# Reading the interface between a minibinder and a clostridial recombinase protein

The target is a resolvase/invertase-type recombinase catalytic domain-containing protein from Clostridia: MGQGKRAWIYCAIDAPEDRNGALKSQFKQLIDYGEQMGFELVGSSSDVGTTPLWNRNGFRHFIEAVQKEQIDVLLIVNRGRLSRSSMQLARFQILQESYDVDAYSPLEGKIEFGS

The starting minibinder has 94 residues: SKKEEAYRKAIKFFELIKEVVEKYPDKSPEELAEILAPYIRGYTKRTKRKIRREFLERPTGEKSDFYFKVLALTLRKVKREAEENGEEEIEDEQ

This is the structural model for those sequences.
């Protein structure tokens, strides 16, 4: 049964190319998790490399959907897919709080940033 | 209107945080949040949401990540103070 939560799947690797299919593996995990949680998948995107979070093309697509108020949940395999920078994560927290967007991971459950 | 008031307050705070950061270039984000929290203590939930949205939409230059860190800490400090005093977050009247 759907929970009514609209989810975006975001996949990312630090390597400049995905030679081992890691992005597809992340996507499969997150699709399965979203179905388990009853989320409605409404979009997905991915990035490679170490570009700062807000400059990543795939992440910007997610941000655009959030700002159109189309997203309730972000699905990532772990918090490391976003950033290790506390300043970048603070900006993400501001986005979450402004648009009521929660982040979930199959391994961590609901992710709390800076609580 | 309540929307106009929230917008005016958000713009004023956006300018204030930039002035404070520039005035105290050697202070940490935590120290700057201490200075800034009194200015938004008592702001409504609507106004704080508008502050967040204005920061997300406006250019902040080279120090953008720093400004977001200061903002997040300021909002967290105000929320924790309210919780420690047993107060609920203030809602706007319709």
């Amino acid at each position: 049964m759907g929970q009514g939560k609209r989810a975006w799947i975001y996949c990312a690797i630090d390597a400049p190319e995905d030679r081992n299919g890691a992005l597809k593996s992340q996507f499969k995990q997150l699709i399965d998790y979203g179905e388990q949680m009853g989320f409605e998948l409404v979009g997905s995107s991915s990035d490679v490399g170490t570009t700062p979070l807000w400059n990543r093309n795939g992440f910007r697509h997610f941000i655009e959907a959030v700002q159109k108020e189309q997203i309730d949940v972000l699905l990532i395999v772990n918090r490391g897919r976003l950033s290790r920078s506390s300043m970048q994560l603070a900006r993400f927290q501001i986005l979450q709080e402004s648009y009521d967007v929660d982040a979930y991971s199959p391994l961590e459950g609901k992710i709390e940033f800076g609580s | 209107s309540k929307k106009e008031e929230a917008y005016r307050k958000a713009i004023k705070f956006f300018e204030l945080i930039k002035e404070v950061v520039e005035k105290y270039p050697d202070k940490s984000p935590e120290e700057l949040a201490e200075i800034l929290a009194p200015y938004i203590r008592g702001y409504t939930k609507r106004t704080k949401r508008k502050i967040r949205r204005e920061f997300l939409e406006r250019p902040t230059g080279e120090k953008s990540d720093f400004y977001f860190k200061v903002l997040a800490l300021t909002l967290r400090k105000v929320k924790r103070e309210a919780e420690e005093n047993g107060e609920e977050e203030i809602e706007d009247e319709q």

The site is mostly helical. Target Met87, Ala90, Ile94, Leu95 and Tyr99 offer a largely nonpolar surface, accompanied by charged Glu69, Arg91, Glu97 and Asp100. The binder meets it with helices 3 and 4.

Nothing here is measured in a lab: both structures and outcomes are computed. Each round edits the best design so far, called the reference, and is compared with it.

## Round 1: F66W + F68E

F66W + F68E leaves the design a far weaker predicted binder. In the reference, binder Phe66 rests on target Met87, and binder Phe68 on target Arg91 and Ile94. The variant cannot be placed reliably. A carboxylate beside nonpolar Ile94 could be costly, but so could the bulkier tryptophan. Neither is kept.

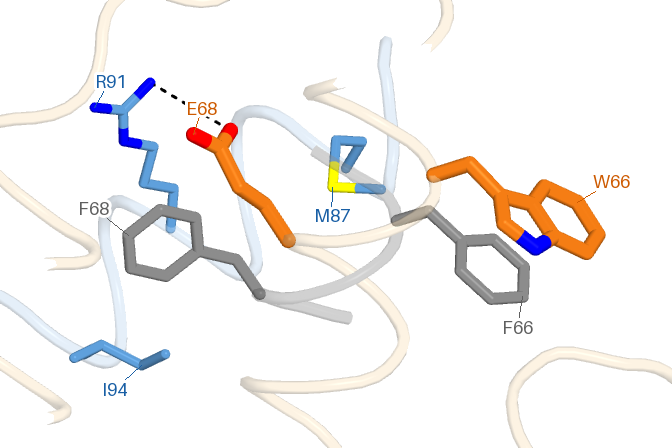
F66W + F68E near target Met87, Arg91 and Ile94, with old side chains gray, new ones orange and target residues blue. The close-ups each come from a single predicted structure, whose polar contacts are dashed; the discussion ignores those that don't recur across predictions.

## Round 2: L71Y + R76Q

Predicted affinity for the L71Y + R76Q variant goes down sharply. On helix 4, binder Leu71 ordinarily touches target Ile94, and binder Arg76 touches target Gly114. No dependable complex emerges after the edits. Tyrosine may crowd the leucine's space, though the two effects cannot be separated. The reference stands.

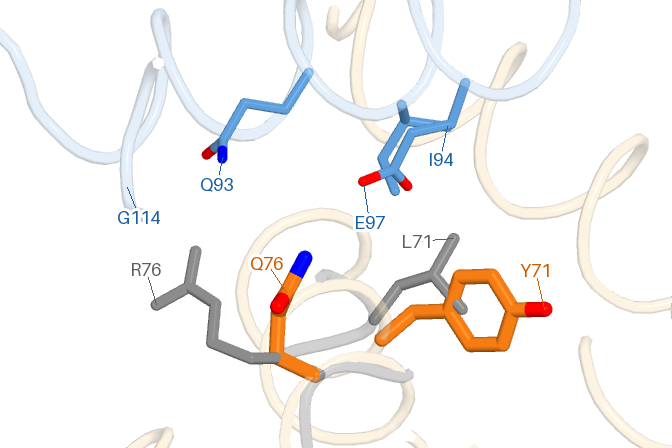
L71Y + R76Q laid onto the reference pose, with target Gln93, Ile94, Glu97 and Gly114.

## Round 3: R53Y

Once R53Y is made, the modelled interaction is badly undermined. From helix 3, binder Arg53 forms a salt bridge with target Glu69, hydrogen-bonds to the backbone and side chain of Ser98, and leans on Tyr99. Tyrosine lacks arginine's charge and multiple hydrogen-bond donors, which may explain why the variant finds no convincing placement. Arginine stays.

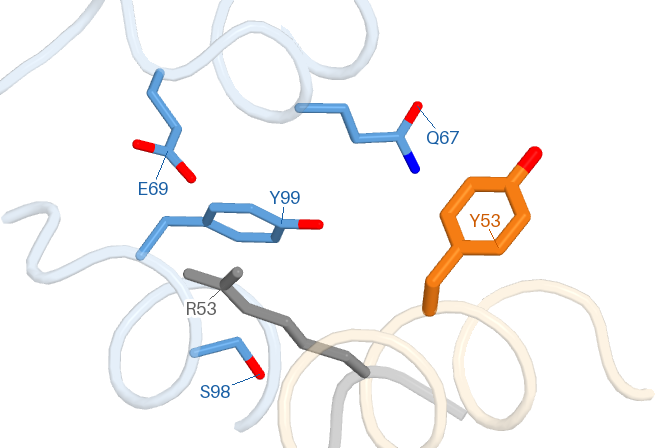
R53Y with target Gln67, Glu69, Ser98 and Tyr99.

## Round 4: R76I

Here is the call for R76I: predicted binding is far down. Binder Arg76 lies against Gly114 in a target loop, whereas the variant has no trustworthy bound arrangement. That modest contact does not explain so large a loss. The edit is dropped.

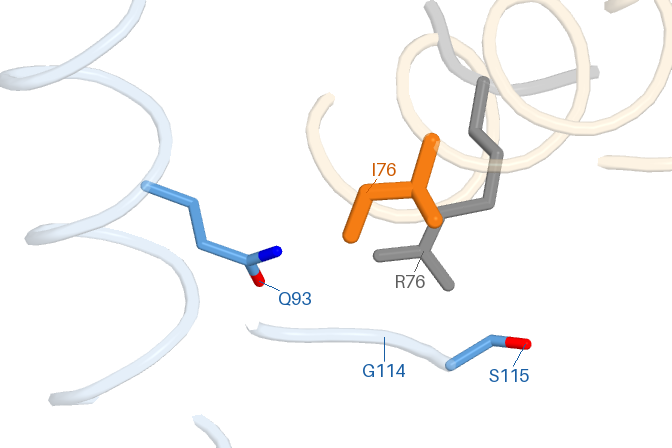
R76I with target Gln93, Gly114 and Ser115.

## Round 5: R53N

R53N appears to impair predicted binding severely, and the binder's placement becomes uncertain. Asparagine can hydrogen-bond, but it is neutral and probably too short to span target Glu69 and Ser98 as binder Arg53 does. Together with the tyrosine result, this suggests the position needs both reach and positive charge. Arg53 remains.

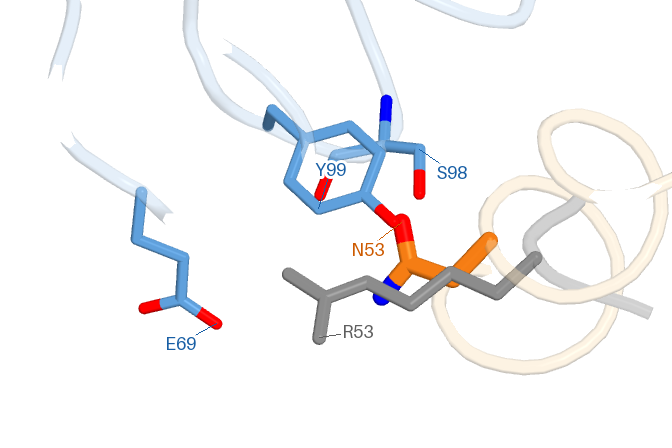
R53N laid onto the reference pose, with target Glu69, Ser98 and Tyr99.

## Round 6: F66E + K69Y

F66E + K69Y leaves the design a stronger predicted binder. Binder Tyr69 takes over lysine's contacts with target Met87 and Ala90, perhaps covering them better with its ring. Binder Glu66 only grazes Met87, where phenylalanine had packed, and binder Asp65 stops packing against target Gln88. Neither edit can be credited alone, and both enter the reference.

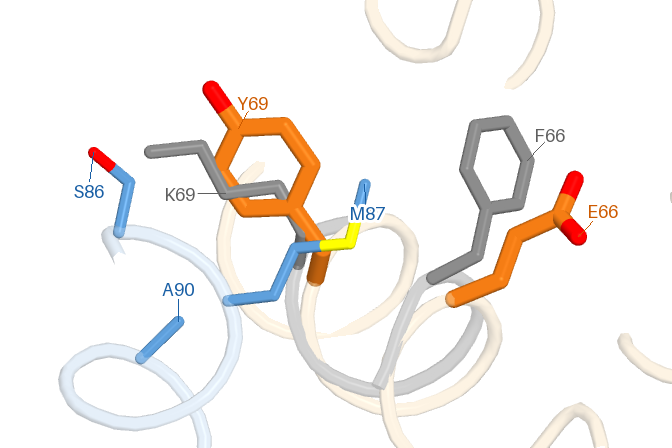
F66E + K69Y with target Ser86, Met87 and Ala90.

## Round 7: D65P + E66S

Predicted affinity for the D65P + E66S variant goes down. In the reference, binder Asp65 touches target Met87, hydrogen-bonds to Gln88 and forms a salt bridge with Arg91. Proline retains only the Met87 contact, while binder Ser66 is as peripheral as glutamate was. The lost polar bonds are the likelier cause, and the pair is discarded.

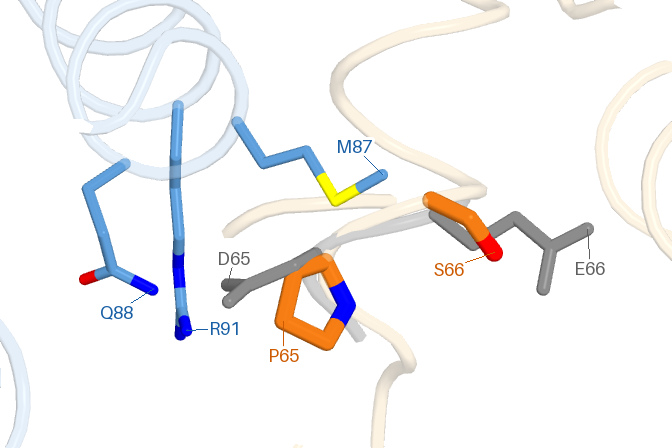
D65P + E66S with target Met87, Gln88 and Arg91.

## Round 8: Y69L + R76F

Once Y69L + R76F is made, the computed interaction is greatly weakened. Beforehand, binder Tyr69 covers target Met87 and Ala90, while binder Arg76 touches target Gly114 and now hydrogen-bonds to Gln93. Afterward, no reliable pose remains. Phenylalanine cannot supply that bond and leucine offers less surface, so either might contribute. Neither carries forward.

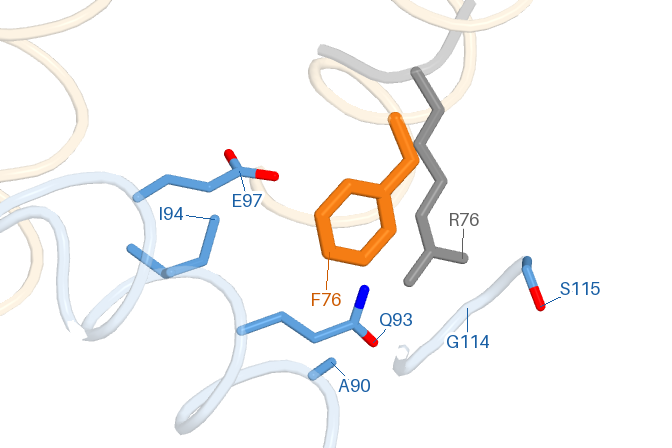
R76F with target Ala90, Gln93, Ile94, Glu97, Gly114 and Ser115.

## Round 9: R76K

The call for R76K is that predicted binding is roughly flat. Binder Lys76 gives up arginine's contacts with target Gln93 and Gly114 and settles against Ser115. Another long, positive side chain seems adequate, so the Gln93 bond looks dispensable. The reference keeps arginine.

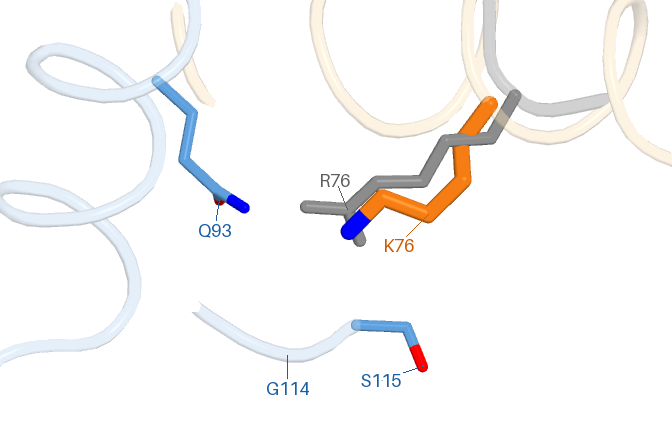
R76K with target Gln93, Gly114 and Ser115.

## Round 10: A72Y

A72Y appears to improve modelled binding. On helix 4, binder Ala72 reaches only target Ile94, whereas tyrosine extends across Ala90, Gln93 and Ile94. The ring plausibly fills unused space, outweighing the loss of binder Arg76's hydrogen bond to Gln93. Made alone, this edit earns the credit and joins the reference.

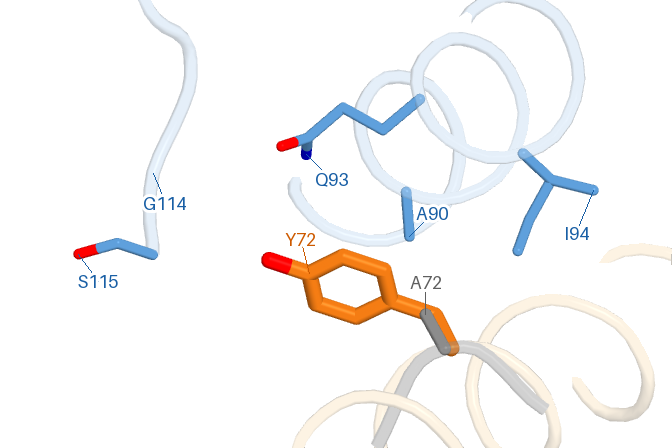
A72Y with target Ala90, Gln93, Ile94, Gly114 and Ser115.

## Round 11: I17T + R52M

I17T + R52M yields a binder expected to be stronger. Binder Met52 keeps arginine's packing against target Ile94, Glu97 and Ser98 but loses the Glu97 salt bridge. Neighboring binder Arg53 trades its hydrogen bond to the Ser98 side chain for packing. Methionine may suit nonpolar Ile94 better. Binder position 17, in helix 1, has no lasting target contact either way, yet could act indirectly. Both edits are kept.

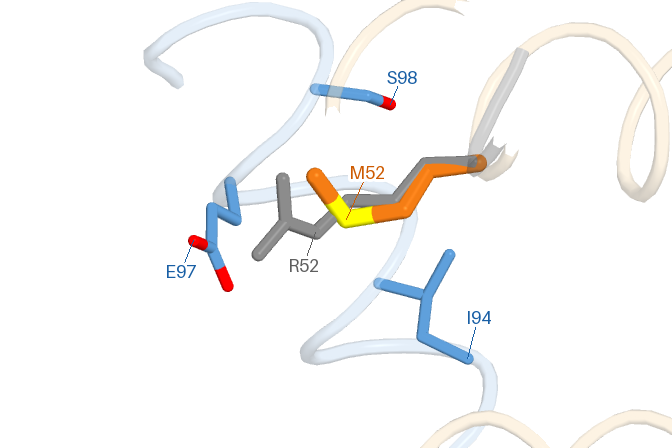
R52M with target Ile94, Glu97 and Ser98.

## Round 12: L56M + Y69F

Predicted affinity for the L56M + Y69F variant falls. Binder Met56 retains leucine's contacts with target Ile94, Leu95 and Tyr99, adding Trp54 and a backbone hydrogen bond to Gln67. Binder Phe69 still covers target Met87 and Ala90. However, binder Met52 loses target Ser98, and binder Asp65 loses Met87. Local gains may therefore come at the expense of the wider fit. The reference is unchanged.

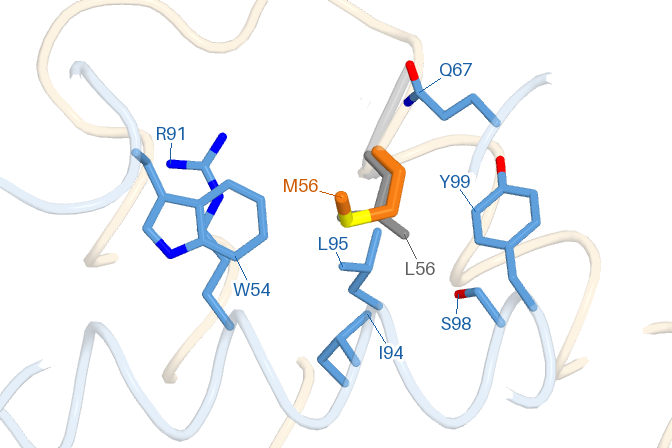
L56M with target residues including Trp54, Gln67, Ile94, Leu95 and Tyr99.

## Round 13: R49K + L56V

Once R49K + L56V is made, the predicted interaction is undermined. Binder Lys49 preserves the salt bridge to target Asp100 but loses arginine's hydrogen bond to the Ser98 backbone. The shorter binder Val56 keeps target Leu95 and gains Gln67, but gives up Ile94 and Tyr99. Either loss on helix 3 could matter, and both edits are set aside.

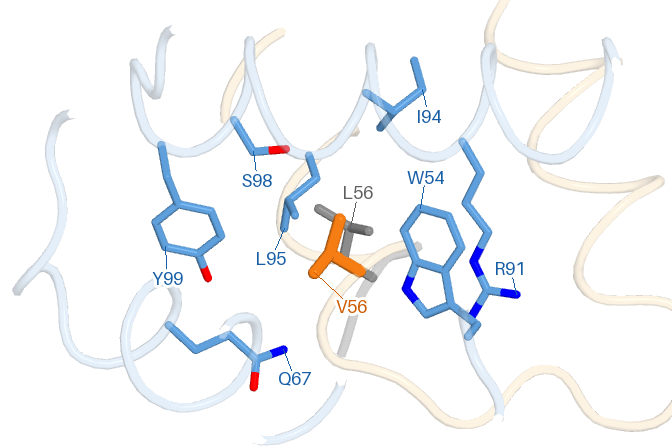
L56V with target residues including Gln67, Ile94, Leu95 and Tyr99.

## Round 14: Y69R

Here is the call for Y69R: computed binding is about level. Binder Arg69 still lies across target Met87 and Ala90 and adds a hydrogen bond to the Ser115 backbone. Binder Leu56 and Tyr72 gain contacts, while binder Glu57 and Asp65 lose hydrogen bonds to target Tyr99 and Gln88, respectively. These shifts may cancel. A ring seems optional here, though tyrosine stays.

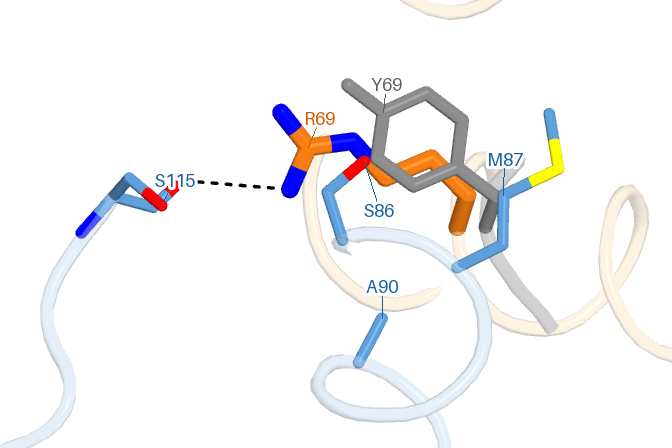
Y69R with target Ser86, Met87, Ala90 and Ser115.

## Round 15: F68I + R76V

F68I + R76V appears to have little effect on predicted binding. Binder Ile68 keeps target Arg91 but loses Ile94, and binder Leu56 and Glu57 lose target Tyr99. New contacts from binder Ser64 to Arg91 and binder Tyr69 to target Ser86 may compensate. Binder Val76 makes no steady contact, but arginine by now only brushes target Gly114, so this position may matter less than in round 4. The reference holds.

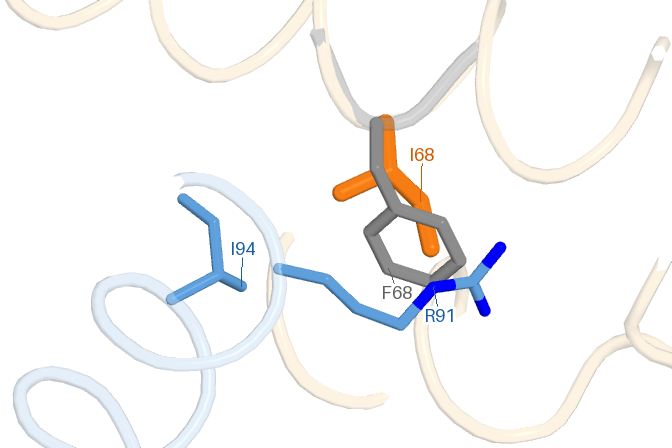
F68I with target Arg91 and Ile94.

## Round 16: F68W

F68W leaves the design a much weaker predicted binder. Binder Trp68 meets target Arg91 and Ile94 just as phenylalanine does, so the contacts do not explain the drop. The larger ring may simply fit poorly. Phenylalanine is retained.

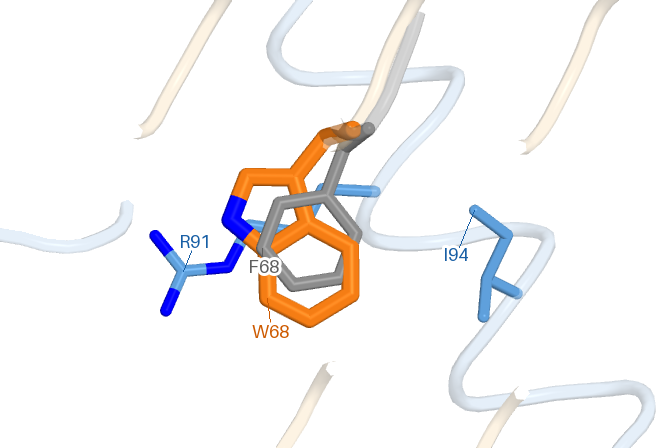
F68W with target Arg91 and Ile94.

## What this target wants from a binder

The best design is the round 11 reference, carrying I17T + R52M + F66E + K69Y + A72Y and predicted to bind far better than the start: SKKEEAYRKAIKFFELTKEVVEKYPDKSPEELAEILAPYIRGYTKRTKRKIMREFLERPTGEKSDEYFYVLYLTLRKVKREAEENGEEEIEDEQ

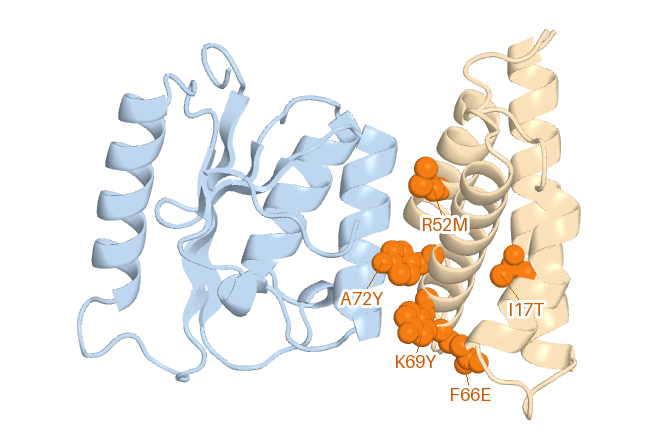
The final complex, with the target pale blue, the binder pale orange and side chains that differ from the start as orange spheres.

On binder helix 3, the predictions favor arginine at 53 for target Glu69 and Ser98, and strongly disfavor tyrosine or asparagine there. Paired edits more tentatively support binder Arg49 facing target Asp100, and nonpolar binder Met52 and Leu56 around target Ile94.

On binder helix 4, they favor tyrosine at 72 against target Ala90 and Gln93, and tyrosine or arginine at 69 across target Met87 and Ala90. Paired results support keeping binder Asp65 for target Gln88 and Arg91, and binder Leu71 for target Ile94. Binder position 68 suits a moderately sized nonpolar side chain, so avoid tryptophan and probably glutamate, while position 66 needs no ring. Arginine or lysine is the cautious choice at 76, where valine is tolerated in a later, paired variant but isoleucine is very costly in the starting design.